# Nanobody replacements against a glutaredoxin domain-containing protein

The target is a glutaredoxin domain-containing protein from Caudoviricetes: MMYIIYGKKDCAACDQAQKLLERKGVMHNVLKLDEDYDMEHLMEVCETLECVPPRSFPFIVKAFGLPEGEGDYALTLASLQMELGK

The starting nanobody, numbered sequentially like the target: QLQLQESGPGLVKPSETLSLTCTVSGGSISNRYLVWGWIRQPPGKGLEWIGDIYHTGIARYNPSLENRVTISVDTSKNQFSLKLSSVTAADTAVYYCARYPVVGLSGGEPDVRGQGTLVTVSS

Predicted starting complex, target first:
């Protein structure tokens, strides 16, 4: 299982998500808007996952499995904490 | 100027289904960079997110409500709707429809919100 954090510069919630994954020893990658991706790329990811586009950062994606059209493969910081523990 | 207006019955009996419609005027519901949602505020409590929907029909729900909630969109009428089944007194609240830009600087707050409509579940 690998997580991808779609974040931005100066994002405390993105930092919290990264630190949580580091504490749990989970493979992850952190991408920053306008450095590593743009909004068109993010929208393509949402289309591929068949999920509602995010309202806030971080937008966290599980890199395993095929999309099922549910939001389970796309996480917020809060739902990541619920899944892995704080 | 875009406006959101909630409509539906203000009184619902326990165990029945709460049904609300949000009519969008002054703009189109079909927008790639917008998400349409429902929130509520029970008396004396904070705002609670119920769920949201994209114009394609893909919806997302609050996990605490997901077994009872359905949100739908009708792009031809420029409307989206909320159905909440098996209601109890705990579902009494002011219900708002809202518009959310896809990821913005404001941390997920709506940029347009309806006036709200009180729905009372009679015990």

All structures and outcomes here come from computing and comparing predicted interfaces, not from measurement.

## I58->F and V103->T

Q: Nanobody I58 (CDR2) touches target E50 and C51, while V103 (CDR3) lies against target M39 and P54 through F57. How do I58->F and V103->T fare?

A: The mutant ranks level with the start, which remains the running best. F58 has the same partners. T103 packs less widely but keeps its backbone hydrogen bond to target P54, which may matter more.

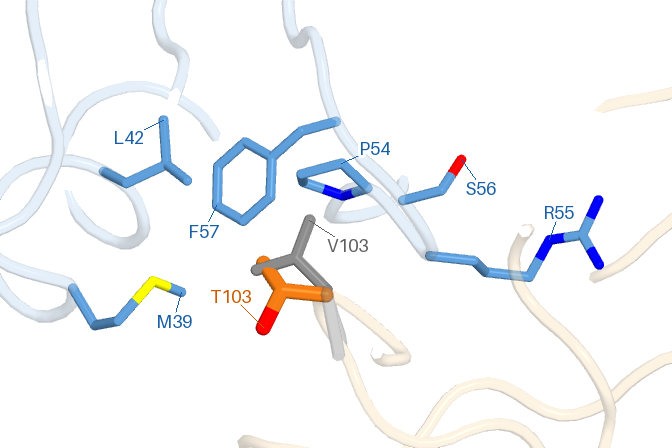
V103->T near target M39, P54 and F57, with the old side chain gray, the new one orange and target residues blue. Dashes in these pictures mark polar contacts in a single prediction; some don't hold up in repeat predictions, and the text doesn't count them.

## R32->N and I58->M

Q: R32 (CDR1) forms a salt bridge with target E40 and touches M43. What follows from R32->N with I58->M, beside target E50 and C51?

A: A weaker binder is expected. Neither new residue can be placed reliably, so contacts cannot explain the result.

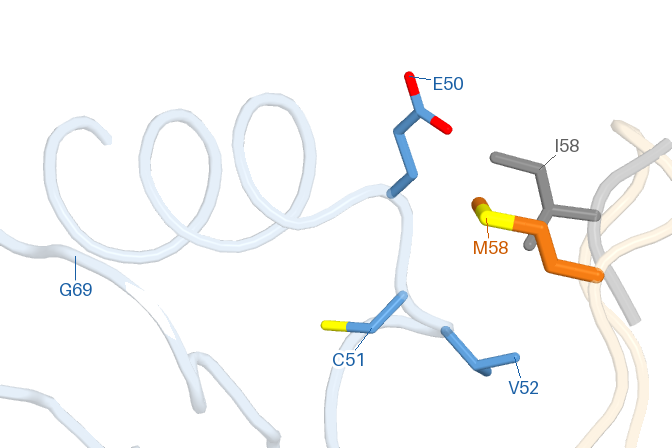
I58->M near target E50, C51 and V52.

## D52->E and G107->A

Q: D52 (CDR2) pairs with the charge of target R55, and G107 (CDR3) grazes target R55 and S56. What do D52->E and G107->A do?

A: The ranking hardly moves, and neither is kept. E52 retains the salt bridge and packs against target V52 and R55, while A107 stays peripheral. Either acid seems to serve.

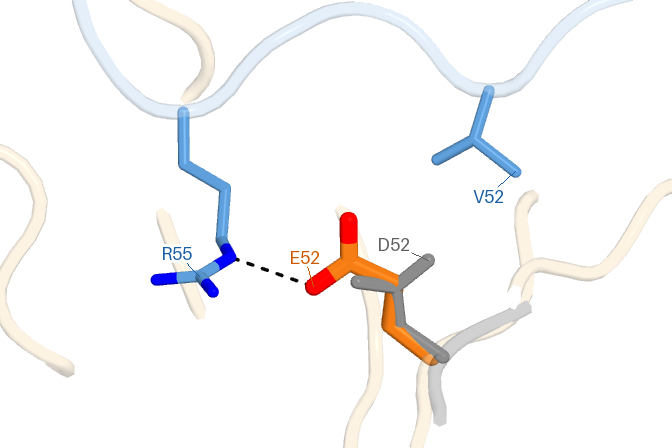
D52->E beside target V52 and R55.

## R60->K

Q: R60 (CDR2) rests on target V52, near the likewise positive target R55. How does R60->K compare?

A: It ranks far better and becomes the running best. K60 still touches target V52 but no longer crowds R55 with its charge, probably easing repulsion. Nanobody V35 also gains target P53, although W49 and G108 lose interactions with target R55.

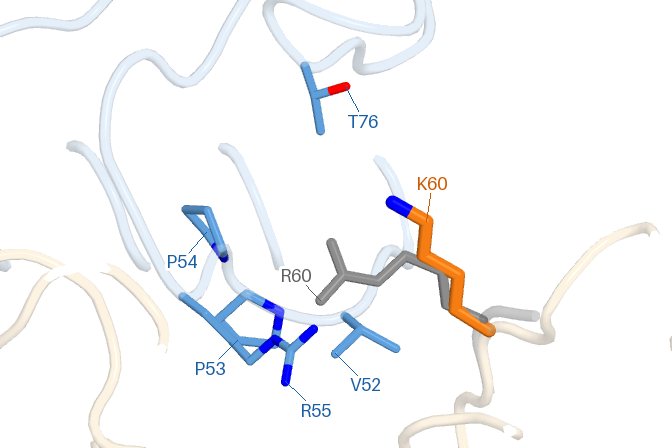
R60->K near target V52, P53 and R55.

## L34->N and V103->G

Q: L34 (CDR1) has no consistent target partner, whereas V103 touches target M39, L42, P54, S56 and F57. What comes of L34->N with V103->G?

A: Predicted binding is about the same, so the running best stands. G103 loses the packing but holds the backbone bond to target P54, suggesting that this side chain is dispensable.

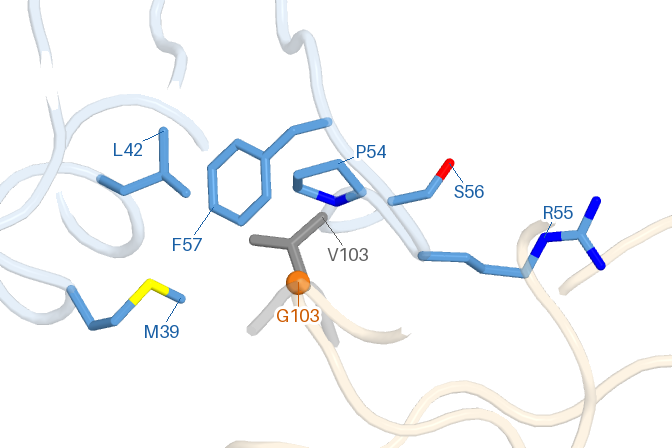
V103->G among target M39, L42, P54 and F57.

## R32->Y

Q: Nanobody R32 now bridges to target E40 and E47 and leans on M43. What is the effect of R32->Y?

A: This mutant ranks worse. Tyrosine preserves the contact with target M43 but forms neither salt bridge, so this acidic helix appears to favor arginine's charge.

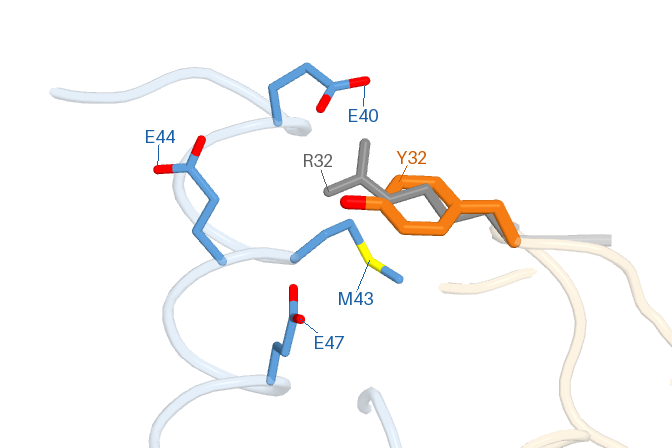
R32->Y facing target E40, M43 and E47.

## Y33->F and Y100->F

Q: Y33 (CDR1) contacts target M39 and M43, and Y100 (CDR3) touches and hydrogen-bonds to target R55. Where do Y33->F and Y100->F rank?

A: Far worse than the running best. F33 loses target M39, and F100 meets target R55 without the hydrogen bond. Either missing hydroxyl could be responsible.

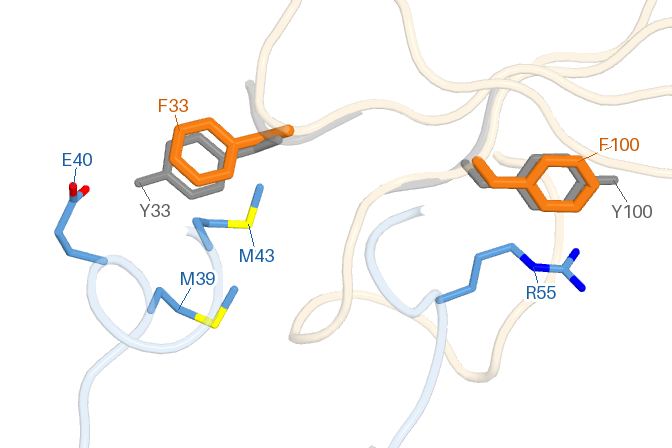
Y33->F and Y100->F with target M39, M43 and R55.

## A59->M and Y100->D

Q: A59 (CDR2) brushes target V52, and Y100 hydrogen-bonds to target R55. What happens with A59->M and Y100->D?

A: The mutant is expected to be a far weaker binder. D100 gains a salt bridge to target R55 and M59 remains marginal, but Y33 loses target M43 and V35 loses target P53. The new charge pair apparently cannot offset disturbed packing.

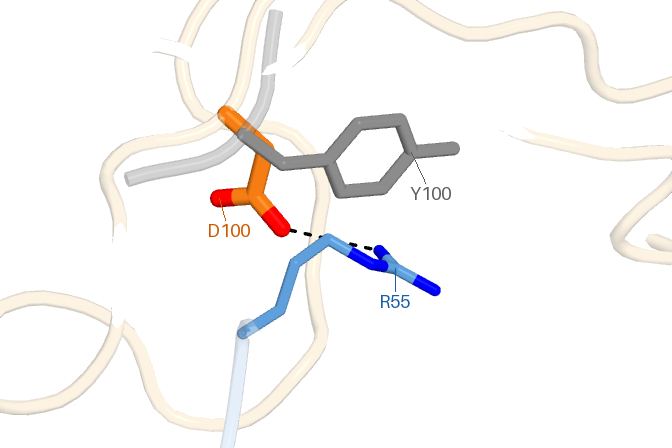
Y100->D beside target R55.

## V35->I and I58->W

Q: V35 (CDR1) sits against target V52 and P53, and I58 against target E50 and C51. How do V35->I and I58->W compare?

A: They rank better, and both enter the running best. The larger side chains keep their partners, while I35 adds target R55 and W58 adds target E47. Fuller packing plausibly helps, though this mutant isolates neither replacement.

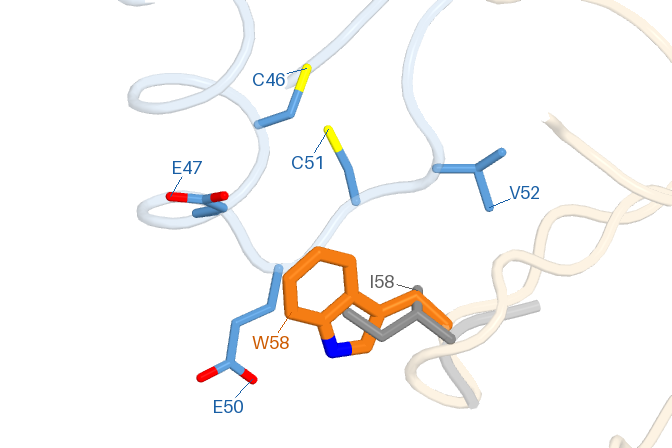
I58->W near target E47, E50 and C51.

## V102->F and G108->Q

Q: In CDR3, V102 touches target P53, and the G108 backbone hydrogen-bonds to target R55. What do V102->F and G108->Q bring?

A: Binding is predicted to be weaker. F102 spreads onto target M39, L42, M43 and P54, but Q108 loses the hydrogen bond and I35 slips off target R55. Those losses may outweigh the added hydrophobic contact.

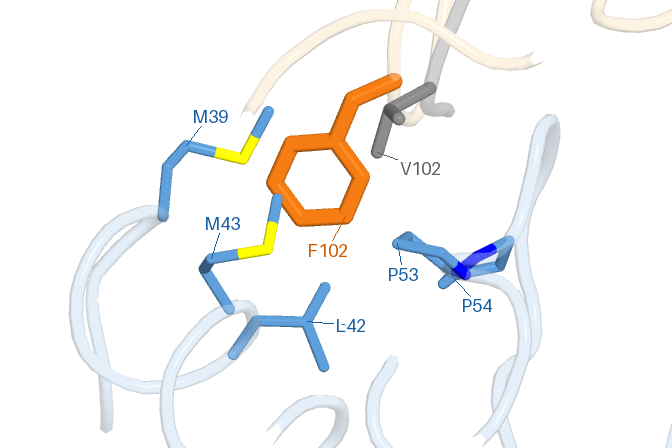
V102->F among target M39, L42, M43, P53 and P54.

## W58->V

Q: Nanobody W58 covers target E47, E50 and C51. What does W58->V do alone?

A: The rank is essentially unchanged, and W58 stays. Valine gives up only target E47, hinting that the earlier gain owes more to nanobody I35 than to tryptophan.

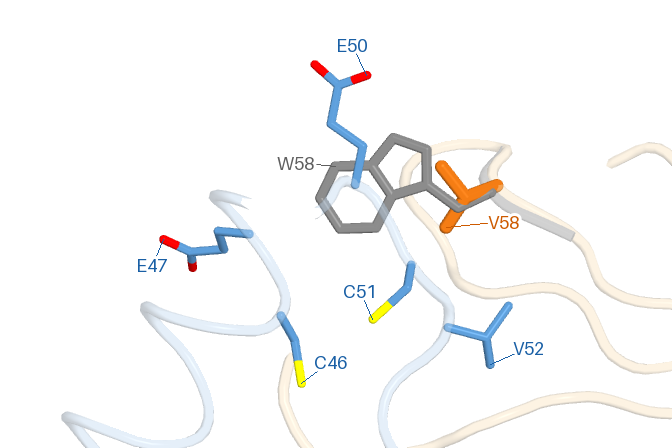
W58->V near target E47, E50 and C51.

## K60->E and L105->S

Q: K60 contacts target V52, while L105 (CDR3) skims target R55 and S56. How does K60->E fare with L105->S?

A: A stronger binder is expected, and both replacements are carried forward. Their contacts are unchanged. A negative charge near target R55 may help, though a contribution from serine cannot be excluded.

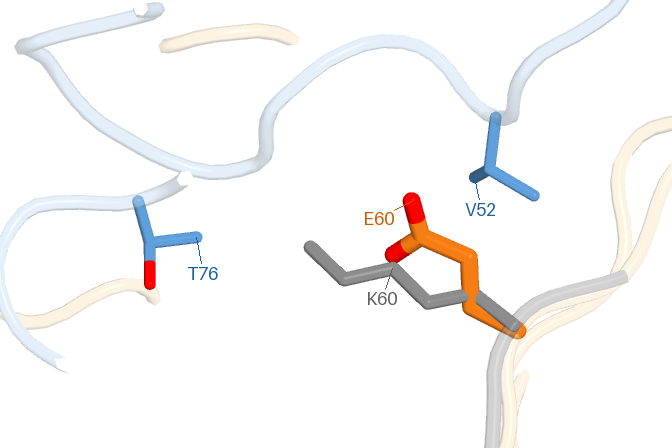
K60->E with target V52 and T76.

## W58->I and G108->F

Q: W58 lies on target E47, E50 and C51, and the G108 backbone bonds to target R55. What results from W58->I and G108->F?

A: The pair ranks worse. I58 loses target E47, and F108 finds no lasting contact. Since valine is tolerated at 58, the likelier cause is losing glycine, whose flexibility may let CDR3 approach target R55.

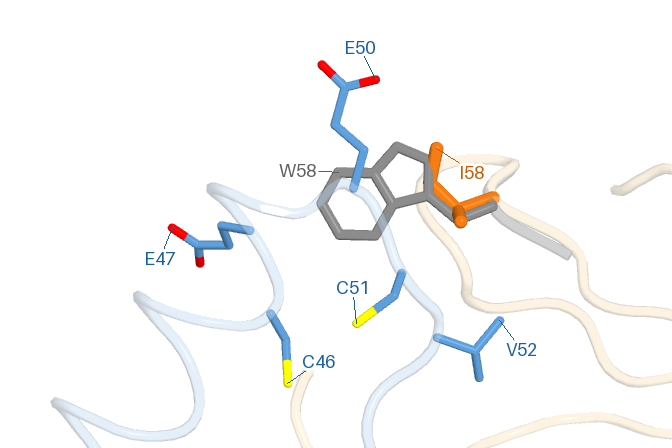
W58->I near target E47, E50 and C51.

## R32->T and Y54->W

Q: R32 pairs with target E40 and E47, and Y54 (CDR2) rests on target P53. Where do R32->T and Y54->W lead?

A: To a far worse rank. W54 adds target M43, C46 and E47, but T32 forms no salt bridges, and G104 and G108 lose backbone bonds to target R55. The lost polar interactions probably dominate.

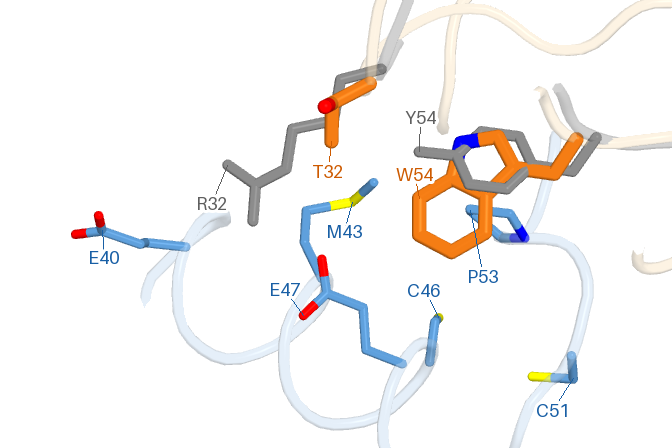
R32->T and Y54->W with target E40, M43, E47 and P53.

## Y54->V and S106->G

Q: Y54 touches target P53, and S106 (CDR3) only grazes target S56. What is expected of Y54->V with S106->G?

A: Much the same predicted binding, so neither is adopted. V54 shifts to target V52, and G106 stays at the fringe. An aromatic ring seems unnecessary at nanobody position 54.

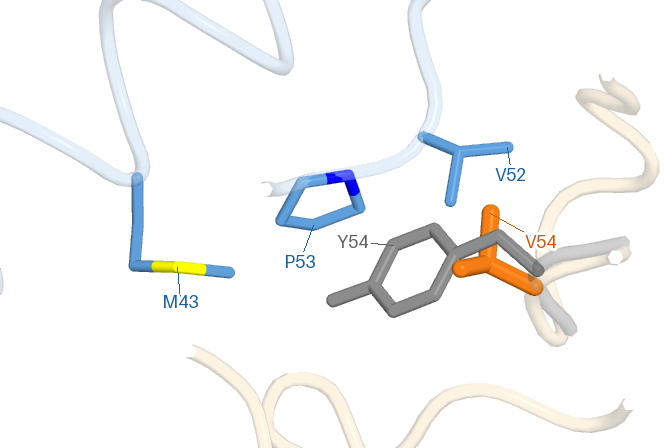
Y54->V near target M43, V52 and P53.

## Y100->Q and G104->I

Q: Y100 lies against target R55, and G104 (CDR3) bonds to that residue backbone to backbone. How do Y100->Q and G104->I rank?

A: Far worse. Q100 still touches target R55, but nanobody positions 103, 104 and 108 lose their backbone bonds to it. Removing the ring or adding bulk at 104 may distort the loop.

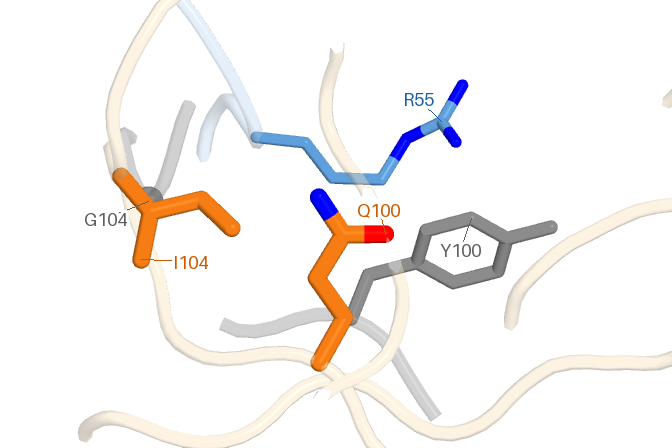
Y100->Q and G104->I around target R55.

## I35->E and S105->G

Q: I35 meets target V52, P53 and R55, while S105 brushes target R55 and S56. What follows from I35->E and S105->G?

A: A far weaker binder is predicted. G105 makes no regular contact, and target R55 loses its packing with nanobody position 35 and its backbone bonds with V103 and G104. A carboxylate probably sits poorly against nonpolar target V52 and P53.

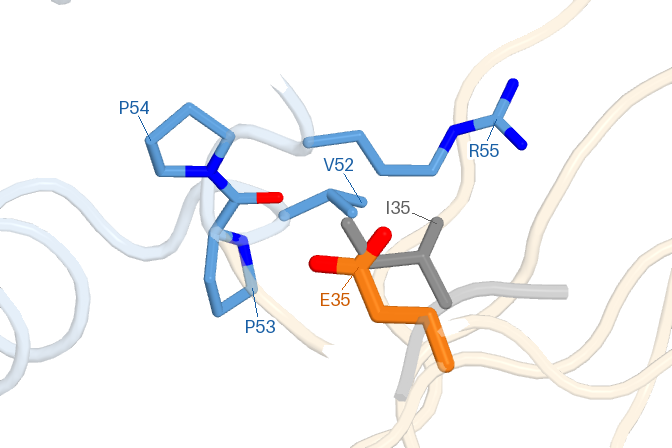
I35->E beside target V52, P53 and R55.

## R32->K and D52->S

Q: R32 forms salt bridges with target E40 and E47, as D52 does with target R55. What do R32->K and D52->S do?

A: Together they rank far worse. Both new residues make only glancing contact, and those bridges vanish. Positive charge alone seems insufficient to hold the bridges at 32, though the two effects cannot be separated.

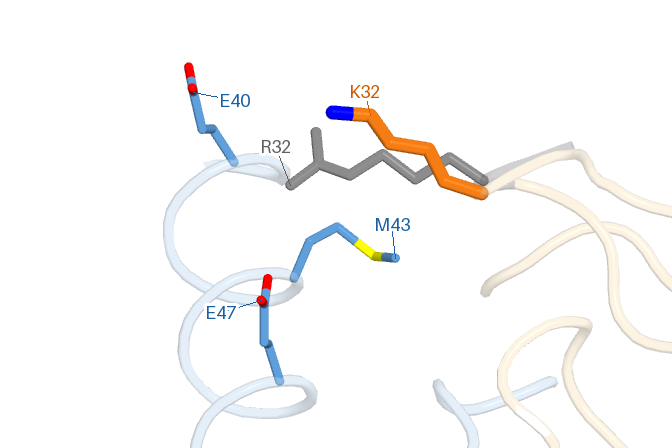
R32->K facing target E40, M43 and E47.

## The overall best and what the target wants

The best design carries V35->I, I58->W, R60->E and L105->S, and ranks far better than the start: QLQLQESGPGLVKPSETLSLTCTVSGGSISNRYLIWGWIRQPPGKGLEWIGDIYHTGWAEYNPSLENRVTISVDTSKNQFSLKLSSVTAADTAVYYCARYPVVGSSGGEPDVRGQGTLVTVSS

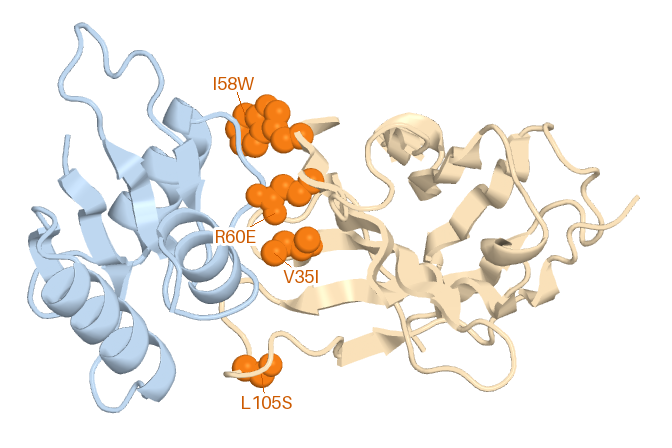
The final complex, with the target pale blue, the nanobody pale orange and side chains that differ from the start as orange spheres.

The predictions favor surrounding target R55 with an acid at nanobody position 52, tyrosine at 100 and backbone hydrogen bonds from CDR3, with glycines at 104 and 108. They also favor hydrophobic I35 against target V52 and P53, R32 across target E40 and E47, and Y33 on target M43. Lysine or glutamate suits nanobody position 60, while 54, 58 and 103 appear tolerant.

The clearest things to avoid are arginine at 60 and giving up the salt bridges of R32. Paired replacements also argue, less directly, against an acid at 35 and against enlarging CDR3 residues at the expense of the hold on target R55.